Designing a minibinder against the bacterial ribonuclease P protein component

Target sequence: MLPFKNRLTRKKDHEQVQKLGNFVSLDNIAIKFMPNDLRDVRVGIVVGLKYSKKAVERNLVKRMIREIVQAELKNMEKGVDIVIMARKREEEKTRNINFKKNIQEALTRGQLLIKTKEKI

Starting binder: QDDIDEDSPDFKEFRNYLYNYLVKNGKEKYFDSILKSDLFYEAYLEYLMIKEEMSEEDTIELIKILVEFYLQ

In silico complex, binder last:
């Protein structure tokens, strides 16, 4: 479960990240992110109307993404607000609904993961 | 108060897409109620998230979905 302190909950904060943040789009995942002054990560999740007409499905996807992000929190650079969006990939029925690999790759492209080069 | 910035160019642009769609389809009487709805807010956030990749046609399609959901 994503802790409350790591949730981007205020509408104005959510809106600001989405208007001004850096954009990475990859397959069925898009992210926007920008620095914050909180020494922590705050996460917002968007599953839009174009993804599914069914609210139950949109809420299920939000929960799936929240769990993936929870598992990544310790590996993320601090001091960032991020919004993650599930996107409709293609019109075909073969869509991959496993978001984990694409979220991890989007975080890598955004340079949002702690670098491990210090390991020997 | 947890309010969005209704004076922003992005908000005004998306609101104008809604208004123009409603007028074109003879549904302008729903403008104020849709604009105040949670569905509008969800659609606006979706627009903001990916507007860099959205064409005008993509935006109109999102507005169409929003209105259809509201009026169903």
């Amino acid at each position: 479960m994503l802790p409350f302190k790591n949730r981007l909950t205020r509408k104005k904060d959510h809106e600001q990240v989405q208007k001004l943040g850096n954009f990475v789009s990859l397959d069925n995942i898009a992210i926007k992110f920008m620095p914050n002054d909180l020494r922590d990560v705050r996460v917002g999740i968007v599953v839009g109307l174009k993804y599914s007409k069914k609210a139950v499905e949109r809420n299920l996807v939000k929960r799936m993404i929240r769990e993936i992000v929870q598992a990544e929190l310790k590996n993320m650079e601090k001091g960032v607000d991020i919004v993650i969006m599930a996107r409709k990939r293609e019109e075909e029925k073969t869509r991959n609904i496993n978001f984990k690999k694409n979220i991890q790759e989007a975080l890598t492209r955004g340079q949002l993961l702690i670098k491990t080069k210090e390991k020997i | 108060q947890d309010d969005i910035d209704e004076d922003s160019p992005d908000f005004k642009e998306f609101r104008n897409y809604l208004y123009n769609y409603l007028v074109k389809n003879g549904k302008e009487k729903y403008f104020d109620s849709i604009l105040k709805s949670d569905l509008f807010y969800e659609a606006y956030l979706e627009y903001l998230m990916i507007k860099e990749e959205m064409s005008e046609e993509d935006t109109i399609e999102l507005i169409k979905i929003l209105v259809e959901f509201y009026l169903q």

All structures and changes in binding described here were predicted by computation, not measured.

The first candidate swapped K to A at position 24, in the binder's first helix, where the lysine made no lasting contact with the target. Compared with the starting design, it was predicted to preserve affinity. The alanine made no contact either, so the starting design remained the incumbent.

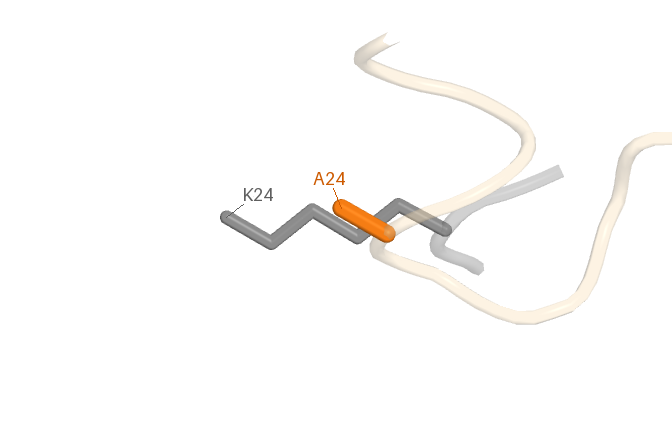
K to A at position 24, with no target residue near enough to draw; close-ups show old side chains in gray, new ones in orange and target residues in blue. Here and below, any dashes link polar atoms that lie close in one sampled model; the text counts only contacts that most of the models share.

Next came Y to S at position 44, in the third helix, where the tyrosine lay against target E15 and hydrogen-bonded to it. Bearing this swap, the binder was predicted to bind far less strongly, and no reliable bound arrangement emerged. Serine keeps a hydroxyl but probably lacks the reach and surface to replace the ring.

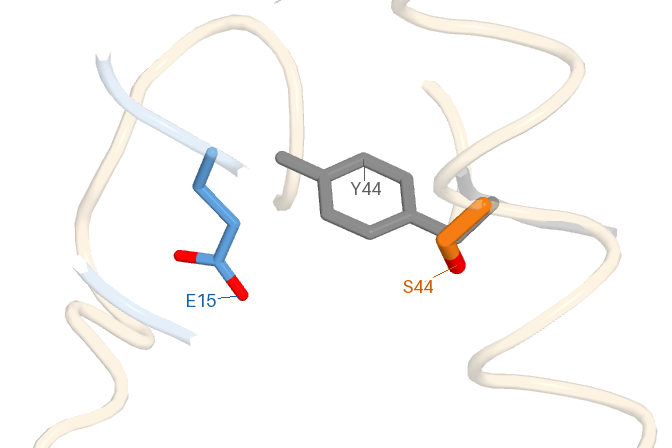
Y to S at position 44, with target E15.

The neighboring swap, L to I at position 45, replaced a leucine that rested on target Q18. The predicted consequence was strengthened binding. The isoleucine kept that contact, added a backbone hydrogen bond to Q18 and reached target V46. Branching closer to the backbone may have fitted it better against this hydrophobic strand residue. This candidate became the incumbent.

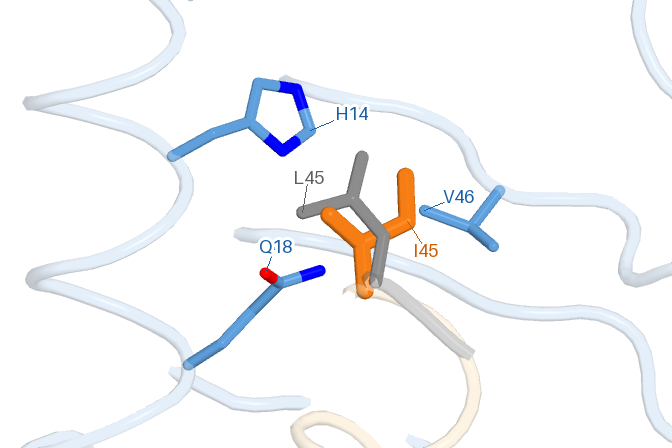
L to I at position 45, with target H14, Q18 and V46.

Another third-helix candidate swapped Y to F at position 41, whose ring lay against target K11. What this produced in the model was weaker binding. Phenylalanine still met K11, but binder I45 lost its hydrogen bond to Q18. Removing the hydroxyl may have shifted the helix, though the contacts gave no clear explanation. The tyrosine stayed.

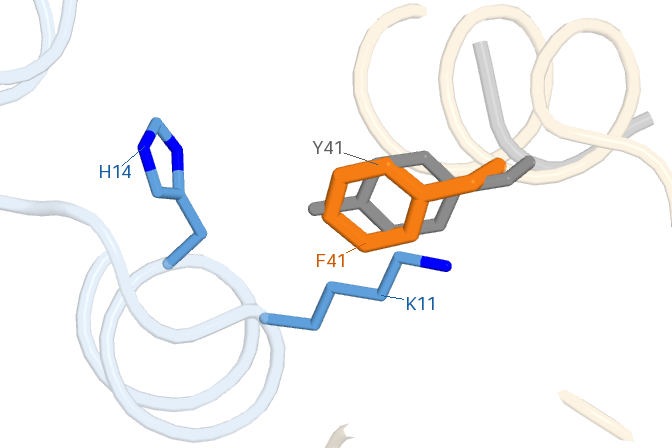
Y to F at position 41, with target K11 and H14.

In the fourth helix, F to I at position 69 replaced a ring touching target L49 and K53. This form was predicted to grip the target more tightly. Isoleucine kept both partners, while binder I65 gained contact with K53, binder L66 with L49, and binder M49 made a backbone hydrogen bond to target K32. A smaller side chain plausibly let the helix settle closer. The swap joined the incumbent.

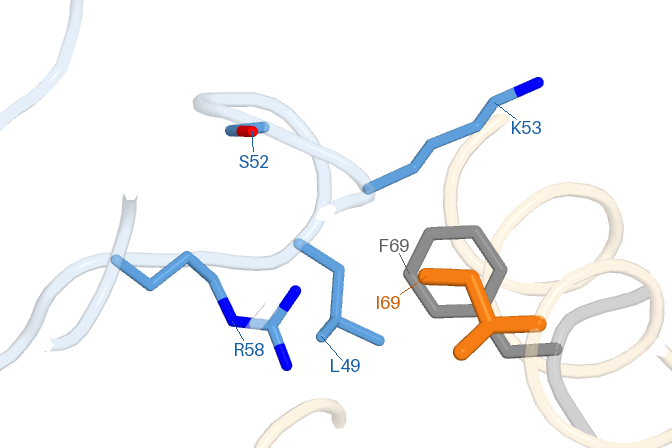
F to I at position 69, with target L49, S52, K53 and R58.

The same site then went from I to W at position 69, replacing the isoleucine against target L49 and K53. For this binder, the swap was predicted to hinder binding. Tryptophan additionally touched target S52, but the contacts just gained by binder M49, I65 and L66 disappeared. Its bulk probably held the neighbors away, and isoleucine was retained.

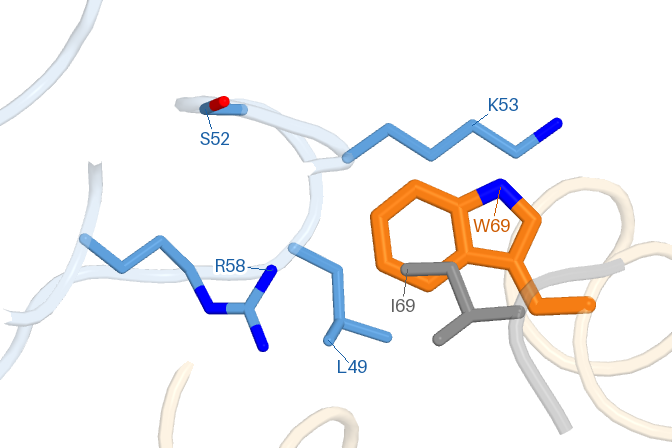
I to W at position 69, with target L49, S52, K53 and R58.

One candidate combined D to H at position 3, I to F at position 4 and K to Y at position 27. In the binder's opening loop, D3 grazed target K12 and E15, and I4 rested on E15; K27, in the second helix, had no stable partner. Affinity was predicted to match the incumbent's. F4 added contact with target K11, while H3 stayed peripheral and Y27 unengaged. None was carried forward.

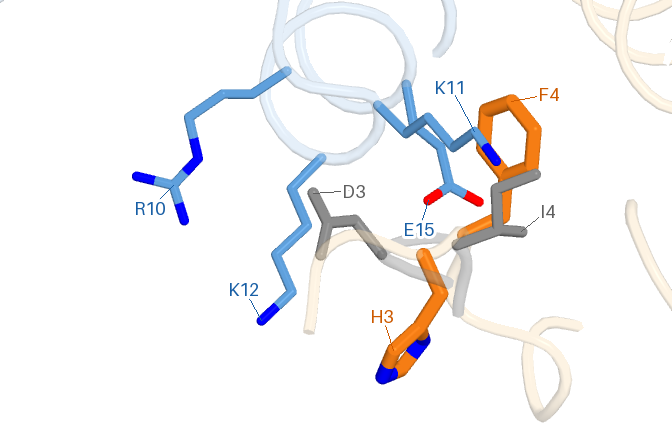
I to F at position 4 and D to H at position 3, with target R10, K11, K12 and E15.

The swap of L to V at position 48 shortened a third-helix residue that leaned on target Q18 and K19 and hydrogen-bonded through its backbone to K32. The binder was predicted to bind with essentially unchanged strength. Valine kept these contacts, suggesting that leucine's length was unnecessary. The incumbent stood.

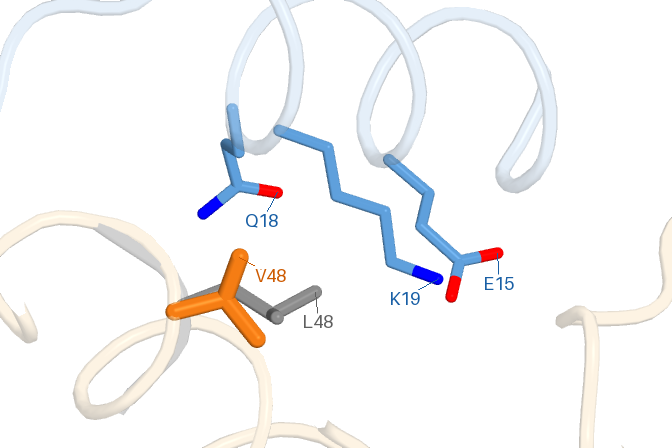
L to V at position 48, with target E15, Q18 and K19.

Then came L to R at position 39, E to L at position 53 and E to I at position 68. Binder L39 brushed target L49 and R58, E53 touched F23 and formed a salt bridge with R87, and E68 formed one with K53. The predicted consequence was greatly weakened binding. Both salt bridges vanished, and the new arginine sat near target R58. Each swap made the binder more positive against a basic surface, a likely cause, although the blame could not be divided.

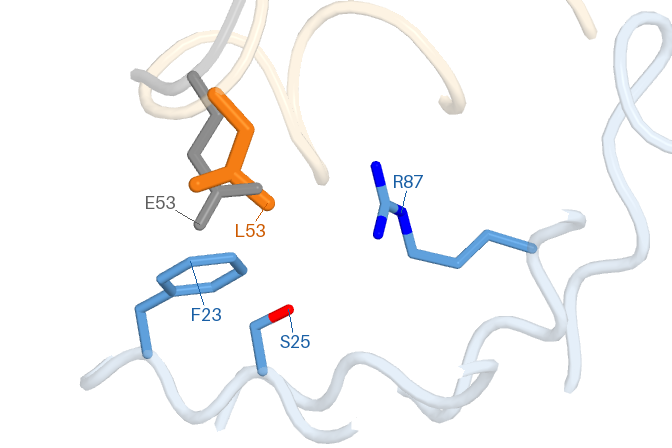
E to L at position 53, with target F23, S25 and R87.

A further candidate carried L to Q at position 48, L to M at position 66 and I to L at position 69. Binder L48 met target Q18, K19 and K32; L66 and I69 both met L49, and I69 also K53. What these produced was largely unaltered predicted binding. Q48 let go of K19 and L69 of L49, but binder D5 gained a salt bridge to K19 and binder L62 reached L49. Gains may have offset losses, and the incumbent stayed.

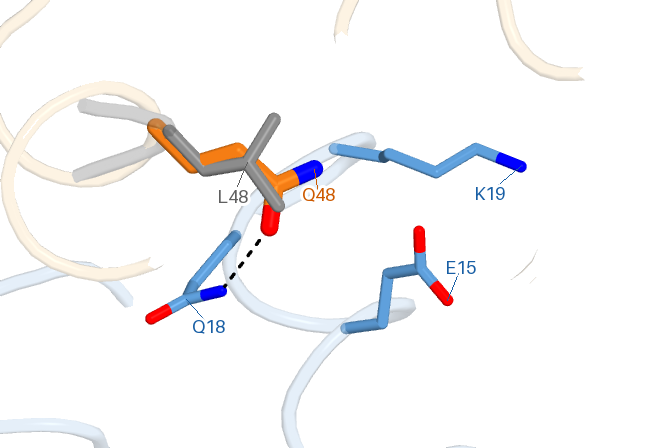
L to Q at position 48, with target E15, Q18 and K19.

The swap of M to K at position 49 altered a third-helix residue nestled against target A30, I31, K32, V83 and M85. This form was predicted to grip far less tightly, and no dependable complex was found. Lysine resembles methionine in length, but burying its charge on a largely hydrophobic sheet, beside K32, would probably be costly. Methionine remained.

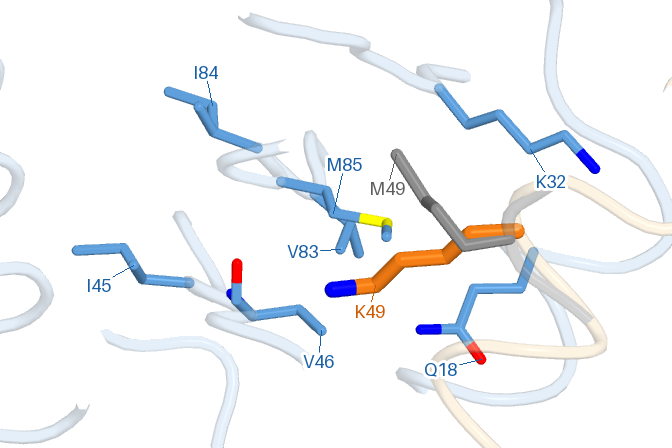
M to K at position 49, laid onto the incumbent's pose, with target Q18, K32, V46, V83 and M85 among the residues drawn.

Another candidate joined I to F at position 4, Y to F at position 41 and I to F at position 50. The old residues touched target E15, K11, and F23 with M85, respectively. Together the swaps were predicted to help binding. F4 added target K11, F41 added H14, and F50 spread onto A30 and R87, while binder E42 gained a salt bridge with target K62. Broader ring contact on the sheet is a tempting explanation, since F4 had appeared in a neutral candidate and F41 alone had scored worse, but F50 was never tested alone. All three entered the incumbent.

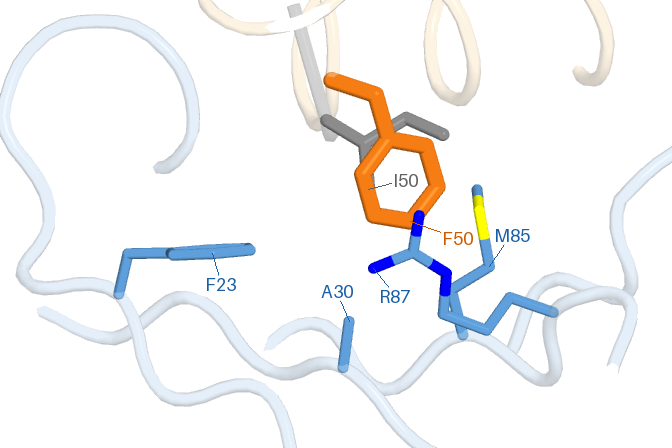
I to F at position 50, with target F23, A30, M85 and R87.

Next were D to H at position 3, Y to K at position 19 and K to E at position 36. Binder D3 skimmed target K11, K12 and E15; the others, in the first and second helices, had no lasting partners. This candidate was predicted to preserve affinity. The new residues were similarly uninvolved, and none was kept.

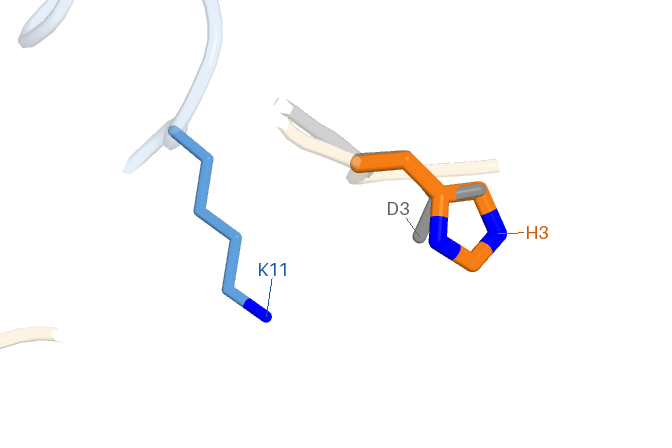
D to H at position 3, with target K11.

The swap of D to H at position 3 was also made alone, removing the aspartate at the fringe of target K11, K12 and E15. The binder was predicted to bind about as strongly. Histidine only brushed K11 and K12, suggesting that this position contributed little. The incumbent was unchanged.

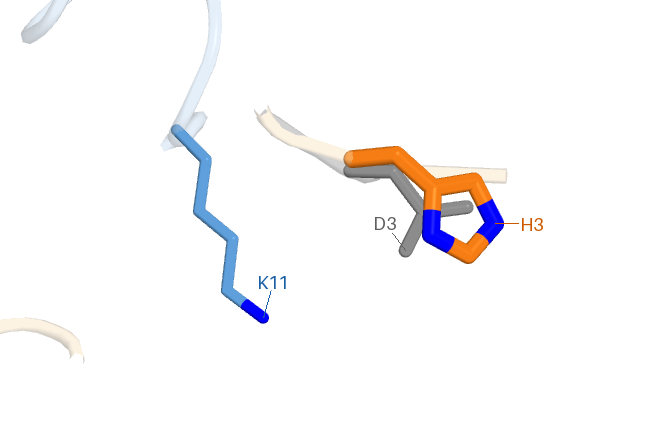
D to H at position 3 on its own, with target K11.

A separate candidate combined D to W at position 2, S to R at position 8 and I to Y at position 69. Binder D2 lay against target R10 and K11, hydrogen-bonding to the K11 backbone; S8 grazed E15, and I69 touched L49 and K53. The predicted consequence was much weaker binding. R8 and Y69 made new hydrogen bonds, to the backbones of target E15 and L49, but W2 scarcely reached K11. Losing the aspartate's hold, adding positive charge and restoring a ring at 69 could each have contributed.

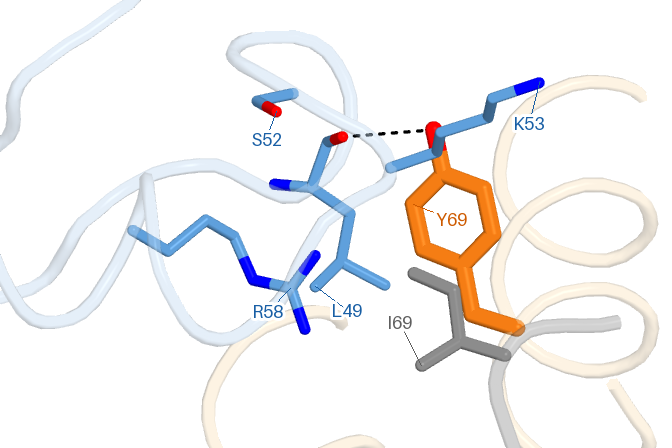
I to Y at position 69, with target L49, S52, K53 and R58.

Then came F to A at position 4, F to D at position 41 and E to K at position 53. Binder F4 covered target K11 and E15, F41 covered K11 and H14, and E53 paired with R87. What these produced in the model was far weaker binding. A4 and D41 held no contacts, binder D2 lost its hold on K11, and the R87 salt bridge disappeared. Lost ring packing and the charge reversal were both plausible causes.

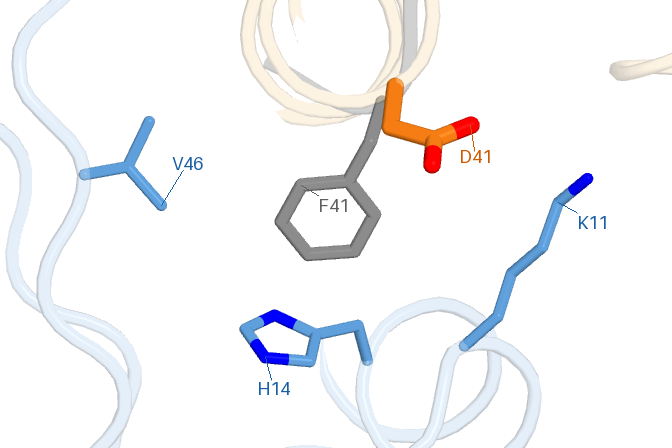
F to D at position 41, with target K11, H14 and V46.

The swap of T to V at position 59 changed a fourth-helix residue with no persistent target contact. This form was predicted to grip about as tightly. Valine also found no partner, and the incumbent stood.

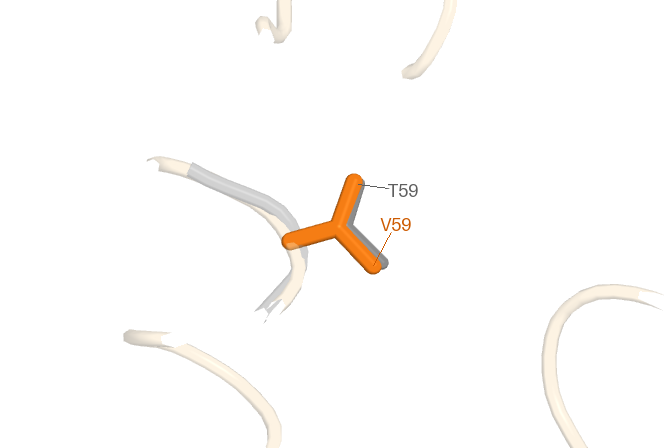
T to V at position 59, with no target residue near enough to draw.

The best design overall therefore carried L to I at position 45, F to I at position 69, and the joint swaps to F at positions 4, 41 and 50. It was predicted to bind far better than the starting design, with a confidently modelled interface.

Final binder: QDDFDEDSPDFKEFRNYLYNYLVKNGKEKYFDSILKSDLFFEAYIEYLMFKEEMSEEDTIELIKILVEIYLQ

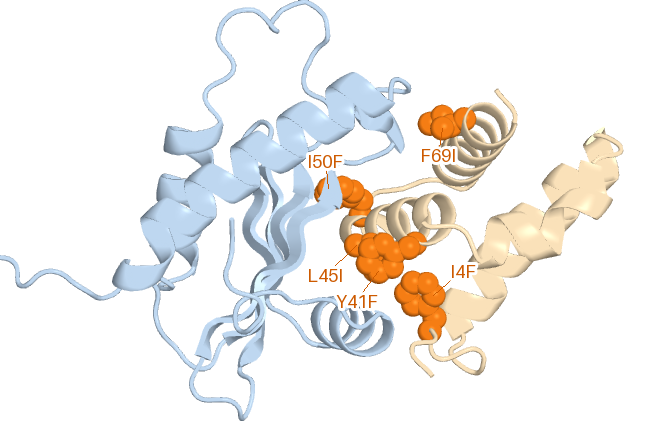
The final complex, with the target in pale blue, the binder in pale orange and side chains that differ from the start as orange spheres.

The predictions favored a hydrophobic center on the binder's third helix: methionine rather than lysine at 49 against the target's sheet, isoleucine at 45 near target Q18, and tyrosine rather than serine at 44 against target E15. Phenylalanines at 4, 41 and 50 were favored as a set, covering target K11, H14 and the F23 and M85 patch. At 69, beside target L49 and K53, a compact aliphatic side chain fared better than aromatic rings, whereas 48 tolerated smaller or polar residues.

Around that center, the predictions favored keeping acidic binder residues by the target's basic ones: D2 by R10 and K11, E42 by K62, E46 by K50, E53 by R87 and E68 by K53, though none was tested singly. The changes to avoid were burying a charge at 49, shrinking the ring at 44, crowding 69, and combinations that stripped those acids or set positive charge against this already basic surface.